Swapping residues in a nanobody against a Usp family protein

The target is a putative Usp family protein from Mycobacteriales: MSVILSYVPTVEGRGALAFGFSEAHMRATDLVVIADGNSASADGFEAELQSAREEADAAGVDYRIARNEPGRSHADNLIDASYDSAAELLVLGMRRRSPVGKLLMGSVAQRVLLEAQCPVVGVKPPVAAEV

The starting nanobody, numbered sequentially along its chain, is: QVQLVESGGGSVQAGGSLRLSCAASGSISSLGSAGWYRQAPGKQRELVAAISSSGRTNYADFVKGRFTISRDNAKNTVYLQMNSLKPEDTAVYYCKALISIDKGSPDAEYYWGQGTQVTVSS

All structures and binding effects here are computed, and would need experiments to confirm them.

What does S53A+S54V+Y110V do to the starting design? In the binder's CDR2 loop, S53 hydrogen-bonds to target D30 and S54 grazes target M1. In CDR3, Y110 rests against target A66.

Result: The mutant is predicted to bind far worse, and no reliable bound structure emerges. Losing the serine's hydrogen bond may contribute, but the three swaps cannot be separated. The starting design remains the baseline, the best design so far.

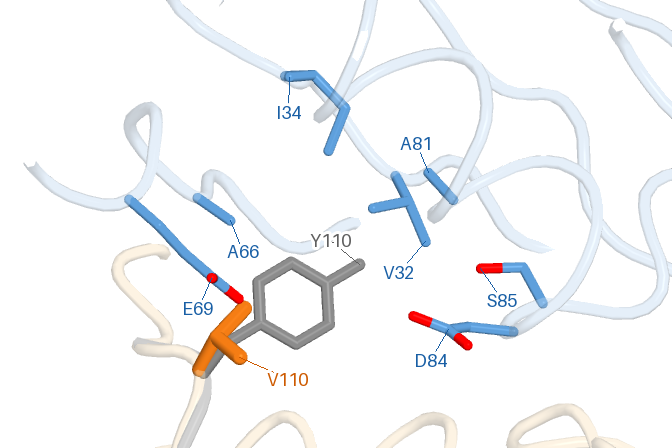
Y110V overlaid on the starting pose, with the old side chain gray, the new one orange, and target residues including A66, E69 and D84 blue. These views use one predicted model apiece and draw its polar contacts as dashes; some don't hold up in repeat predictions, and the text doesn't count them.

What about Y110W alone, putting a larger aromatic ring in place of the tyrosine that lies on target A66?

Result: Predicted affinity rises, and Y110W joins the baseline. The tryptophan lies against target D84 instead, so its broader ring probably finds a better resting place on that helix.

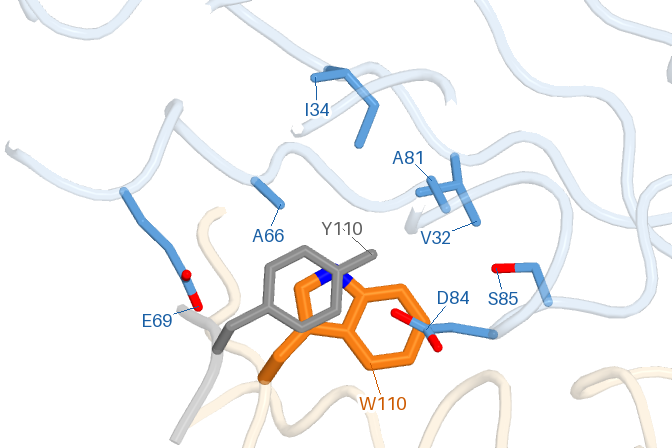
Y110W among target residues A66, E69, D84 and S85.

Does E109D matter? It shortens an acidic CDR3 side chain that has no lasting contact with the target.

Result: Computed binding goes down sharply, and the baseline keeps E109. The mutant cannot be placed on the target with confidence, and the contacts do not explain why.

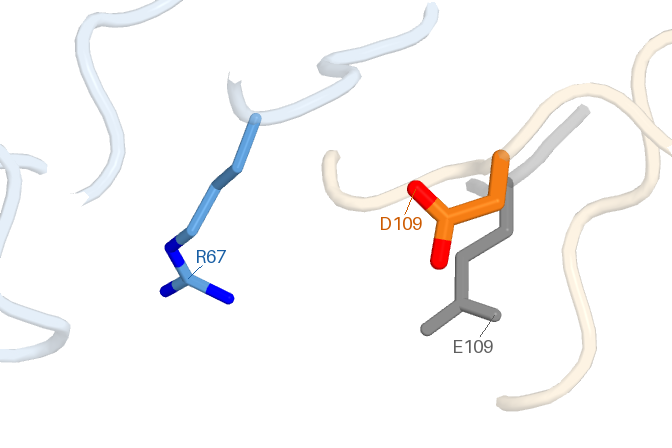
E109D overlaid on the baseline pose near target R67.

How does S54L+R56W+P106M fare? Binder S54 brushes target A28, T29 and D30, while R56 hydrogen-bonds to the backbone of target R27 and forms a salt bridge with target E88. In CDR3, P106 sits against target Y63 and I65, pairing its backbone with that of I65.

Result: This is a large predicted loss, with no dependable pose, and the swaps are dropped. Crowding in CDR2 or loss of the proline's rigidity could each be responsible.

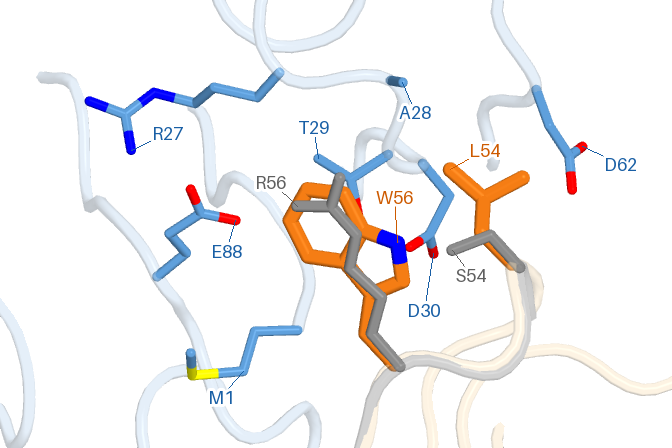
R56W and S54L overlaid on the baseline pose near target R27, D30 and E88.

What happens with S33Y+S52N+D107G? In CDR1, S33 hydrogen-bonds to target S2 and touches target S85. In CDR2, S52 lies against target M1, and in CDR3, D107 sits near the like charge of target E46.

Result: Predicted affinity falls steeply, so the baseline stands. No convincing complex forms. Any relief from removing the charge may be outweighed by larger side chains at the serine positions or by a floppier CDR3.

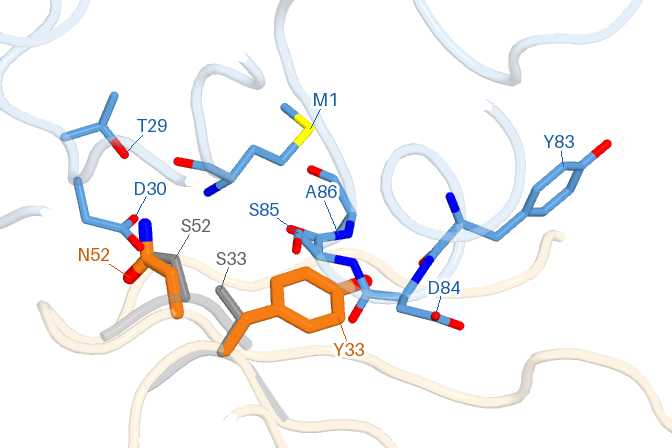
S33Y and S52N overlaid on the baseline pose near target M1, D30 and S85.

What comes of L31E+A50L? L31 in CDR1 only skims target R64, while A50 in CDR2 nestles against target A86.

Result: The mutant is expected to be a much weaker binder and is set aside. It has no clear placement on the target. Leucine may be too large for the alanine's space, though the new charge could also matter.

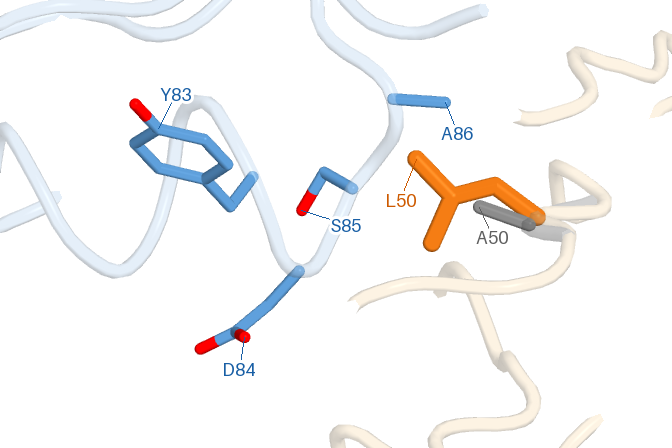
A50L overlaid on the baseline pose beside target Y83, D84, S85 and A86.

How does the charge reversal R56E play out? The binder's arginine bonds to the backbone of target R27 and pairs with target E88.

Result: Computed binding is about the same, and the baseline keeps R56. The glutamate sits near the like charge of target E88, but touches target M1 and hydrogen-bonds to its backbone. Either these contacts compensate, or the salt bridge is worth little.

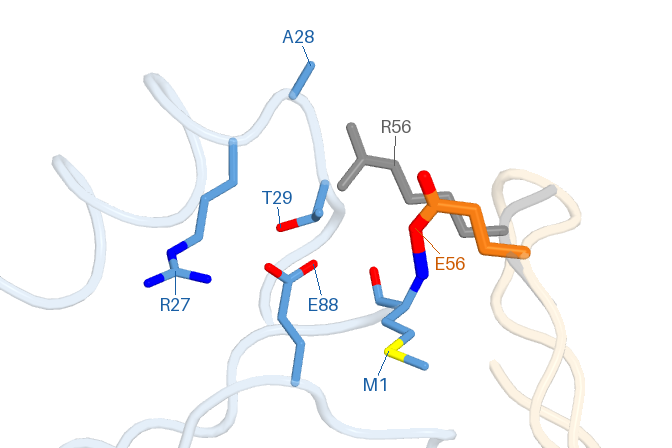
R56E with target M1, R27 and E88.

What does N58R do? This CDR2 asparagine rests against target M1 and A86, and arginine is longer and positively charged.

Result: The mutant is predicted to bind far worse and is not kept. Without a trustworthy pose, the reason is unclear, though arginine may fit poorly in CDR2 as the loop currently stands.

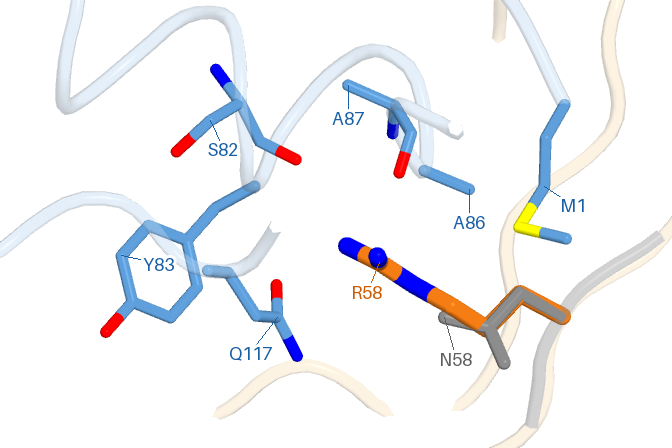
N58R overlaid on the baseline pose near target M1, A86 and Q117.

What follows from trimming two side chains with L31V+S53G? Binder L31 grazes target R64, and S53 hydrogen-bonds to target D30 and D62.

Result: The pair brings a predicted gain and enters the baseline. V31 still only grazes target R64. Binder G53 and S54 both bond to target D30 through their backbones, and S52 gains contact with target S2. Glycine may let CDR2 settle closer, although its effect is not isolated from that of L31V.

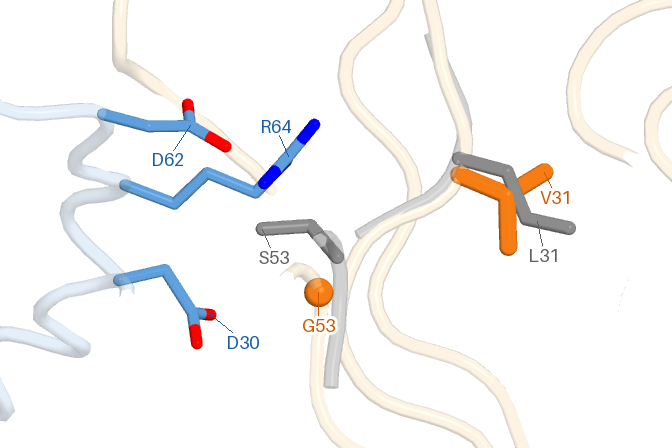
S53G and L31V with target D30, D62 and R64.

How do two earlier swaps behave in the combination R56G+N58R+E109D? Binder R56 contacts target M1, R27 and E88, N58 lies against target M1 and A86, and E109 has no regular partner.

Result: Computed binding goes up, and all three are carried forward. R58 rests on target A86 and hydrogen-bonds to the backbones of target A87 and Q117, while S54 gains a bond to the backbone of target M1. G56 makes only glancing contact, and D109 none that lasts.

N58R and E109D each give a large predicted loss alone on an earlier baseline, so context matters. Removing R56 may ease crowding or repulsion around the new arginine, but the intervening L31V+S53G could also contribute.

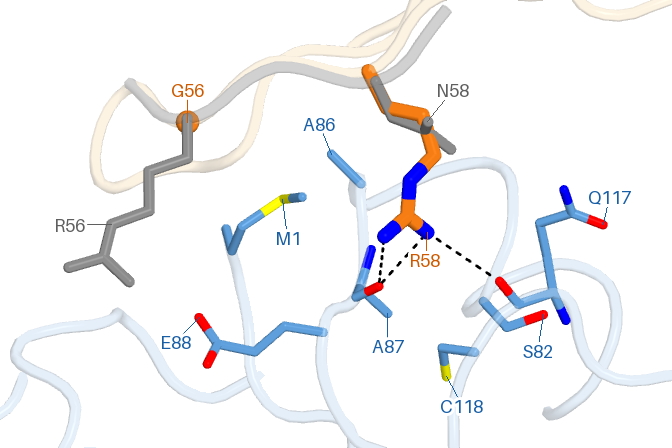
N58R and R56G with target M1, A86, A87 and Q117.

What is the effect of I28V+S100N+D107I? I28 in CDR1 has no steady partner, S100 in CDR3 hydrogen-bonds to target R64, and D107 is still near target E46.

Result: Predicted affinity holds roughly level, leaving the baseline as it is. N100 keeps the bond to target R64, and I107 lies against target I65 and R67. Binder K96, L98 and A108 gain contacts with target E69, A66 and R67 respectively, though A108 loses its packing against target R64. New contacts need not add up to a predicted gain.

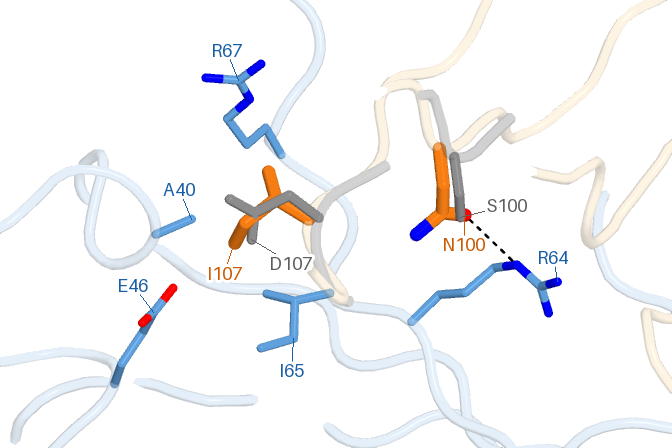
D107I and S100N with target E46, R64, I65 and R67.

And D107I by itself, replacing the acid near target E46 with a hydrophobic side chain?

Result: Again the mutant is predicted to bind about as well, and D107 stays. I107 meets target I65 and R67, L98 reaches target A66, and target R67 gains a backbone bond from A108 and a salt bridge from D109. These contacts look favorable and do not explain the flat outcome.

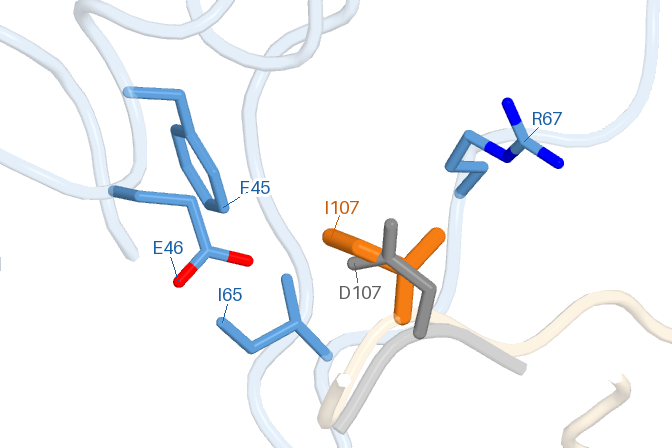
D107I with target F45, E46, I65 and R67.

Where does S33V+A50S+R58Y lead? Binder S33 hydrogen-bonds to target S85, A50 and R58 touch target A86, and R58 bonds to the backbones of target A87 and Q117.

Result: The predicted loss is large, and none of the swaps is kept. V33 and Y58 still touch the target but lose their hydrogen bonds, and S50 hardly engages. Binder S52 lets go of target S2, and S54 loses its bond to target M1 and its packing on target T29. A loosened CDR1 and CDR2 probably outweigh the contacts CDR3 gains with target A66 and R67.

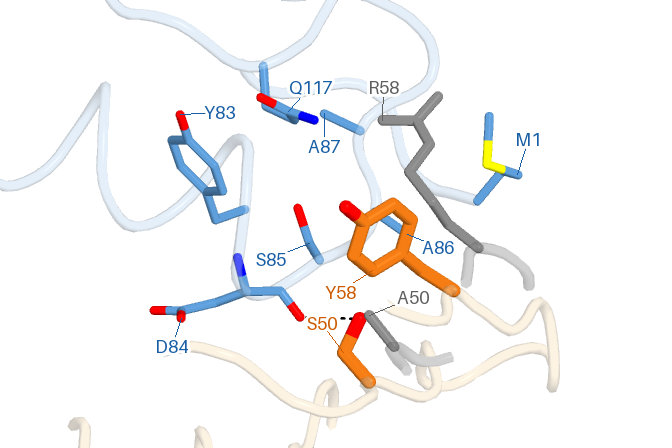
R58Y and A50S with target S85, A86, A87 and Q117.

What about G32Q+A34E+S54F? In CDR1, G32 and A34 lightly touch target R64 and D84 respectively. Binder S54 fits against target T29 and D30, hydrogen-bonding to target M1 and D30.

Result: Computed binding goes far down, with no credible pose, and the baseline is unchanged. All three swaps add bulk and one puts an acid near target D84, so crowding and repulsion are both plausible.

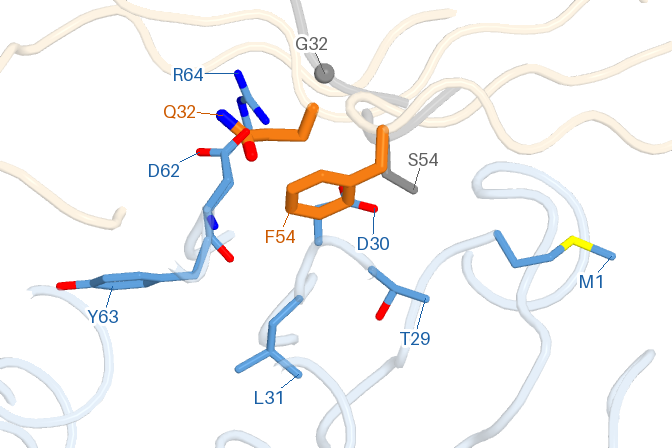
S54F and G32Q overlaid on the baseline pose near target M1, T29, D30 and R64.

How does S33N+S52D+D107R compare? Binder S33 bonds to target S85, S52 bonds to the backbone of target M1 and touches target S2, and D107 neighbors target E46.

Result: This mutant is expected to be a much weaker binder and is dropped. R107 does form a salt bridge with target E46, N33 bonds to target S2 and S85, and D52 keeps the bond to target M1. However, binder A50 loses its packing on target A86, and G53 and S54 lose their bonds to target D30 and M1. Disturbing CDR2 seems to cost more than the new contacts return.

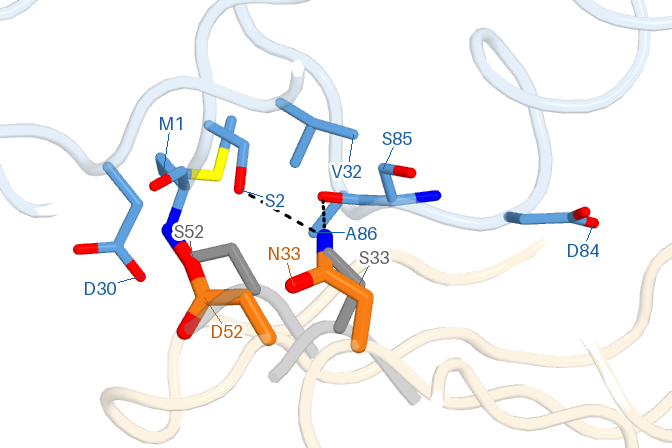
S52D and S33N with target M1, S2, D30 and S85.

What does A50T do alone? It modestly enlarges the binder side chain that sits against target A86.

Result: Predicted affinity falls a long way, and A50 stays. The mutant finds no well-defined pose. Leucine and serine here also appear in mutants with large predicted losses, suggesting that this spot prefers something both small and nonpolar.

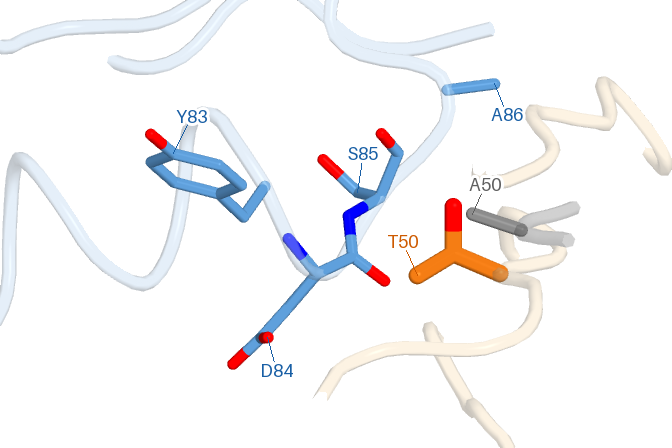
A50T overlaid on the baseline pose beside target Y83, D84, S85 and A86.

What happens with R58L+G104N+D107I? Binder R58 touches target A86 and bonds to the backbones of target A87 and Q117. In CDR3, G104 has no consistent contact and D107 lies near target E46.

Result: The mutant is predicted to bind better and becomes the baseline. L58 fits against target Y83, A86 and Q117, I107 meets target I65 and R67, and N104 has no steady partner. Binder A50 shifts from target A86 to D84, while L98 and P106 reach target A66 and E46 respectively. Since D107I alone changes little, leucine's nonpolar packing is an appealing explanation, but G104N or the combination could be responsible.

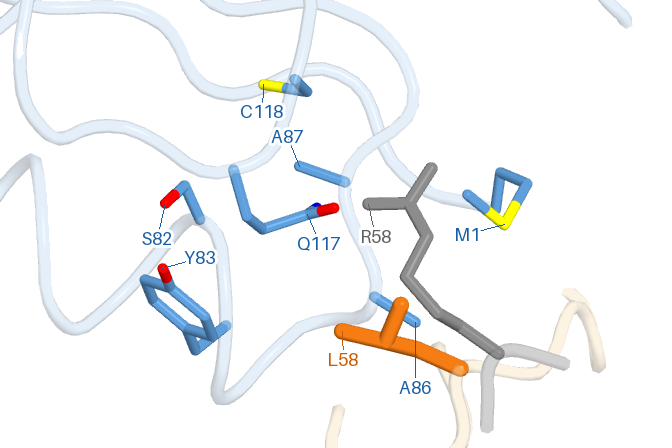
R58L with target Y83, A86 and Q117.

The best design overall carries L31V+S53G+R56G+N58L+G104N+D107I+E109D+Y110W. It is predicted to bind far better than the start, with a confidently modelled interface. Its sequence is: QVQLVESGGGSVQAGGSLRLSCAASGSISSVGSAGWYRQAPGKQRELVAAISGSGGTLYADFVKGRFTISRDNAKNTVYLQMNSLKPEDTAVYYCKALISIDKNSPIADWYWGQGTQVTVSS

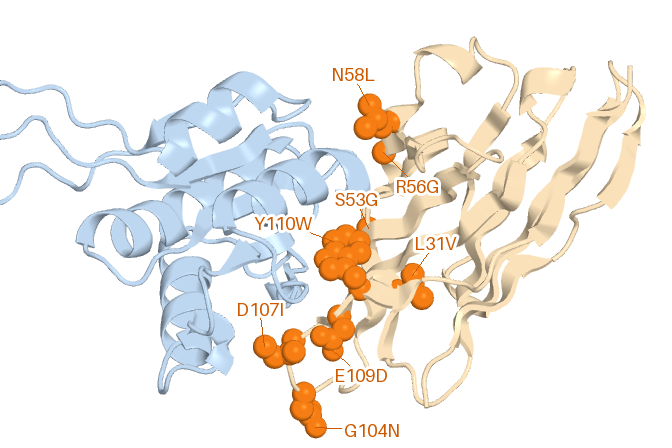
The final complex, with the target pale blue, the binder pale orange, and side chains that differ from the start as orange spheres.

The predictions favor a binder whose CDR3 runs along the target from Y63 to R67. Binder P106 and A108 pair backbones with this stretch, nonpolar L98 and I107 lie against it, and acidic D109 pairs with target R67. Small polar S30 and S100 on the binder hydrogen-bond to target R64. Nearby, target D84 takes a hydrogen bond from framework Y37, a salt bridge from K96 and the broad ring of W110, the only swap to give a predicted gain on its own.

In CDR1 and CDR2, the predictions favor small residues: serine at 33 against target S85, alanine at 50 by target D84, and serine, glycine and serine at 52 to 54 against target M1, S2, T29 and D30. Binder position 58 accepts leucine or, in the right surroundings, arginine, while 56 can do without its salt bridge. The predictions argue against replacing A50 and, on evidence from combined swaps only, against enlarging binder residues 33, 52 and 54. Extra CDR3 contacts are not expected to make up for losing that close fit.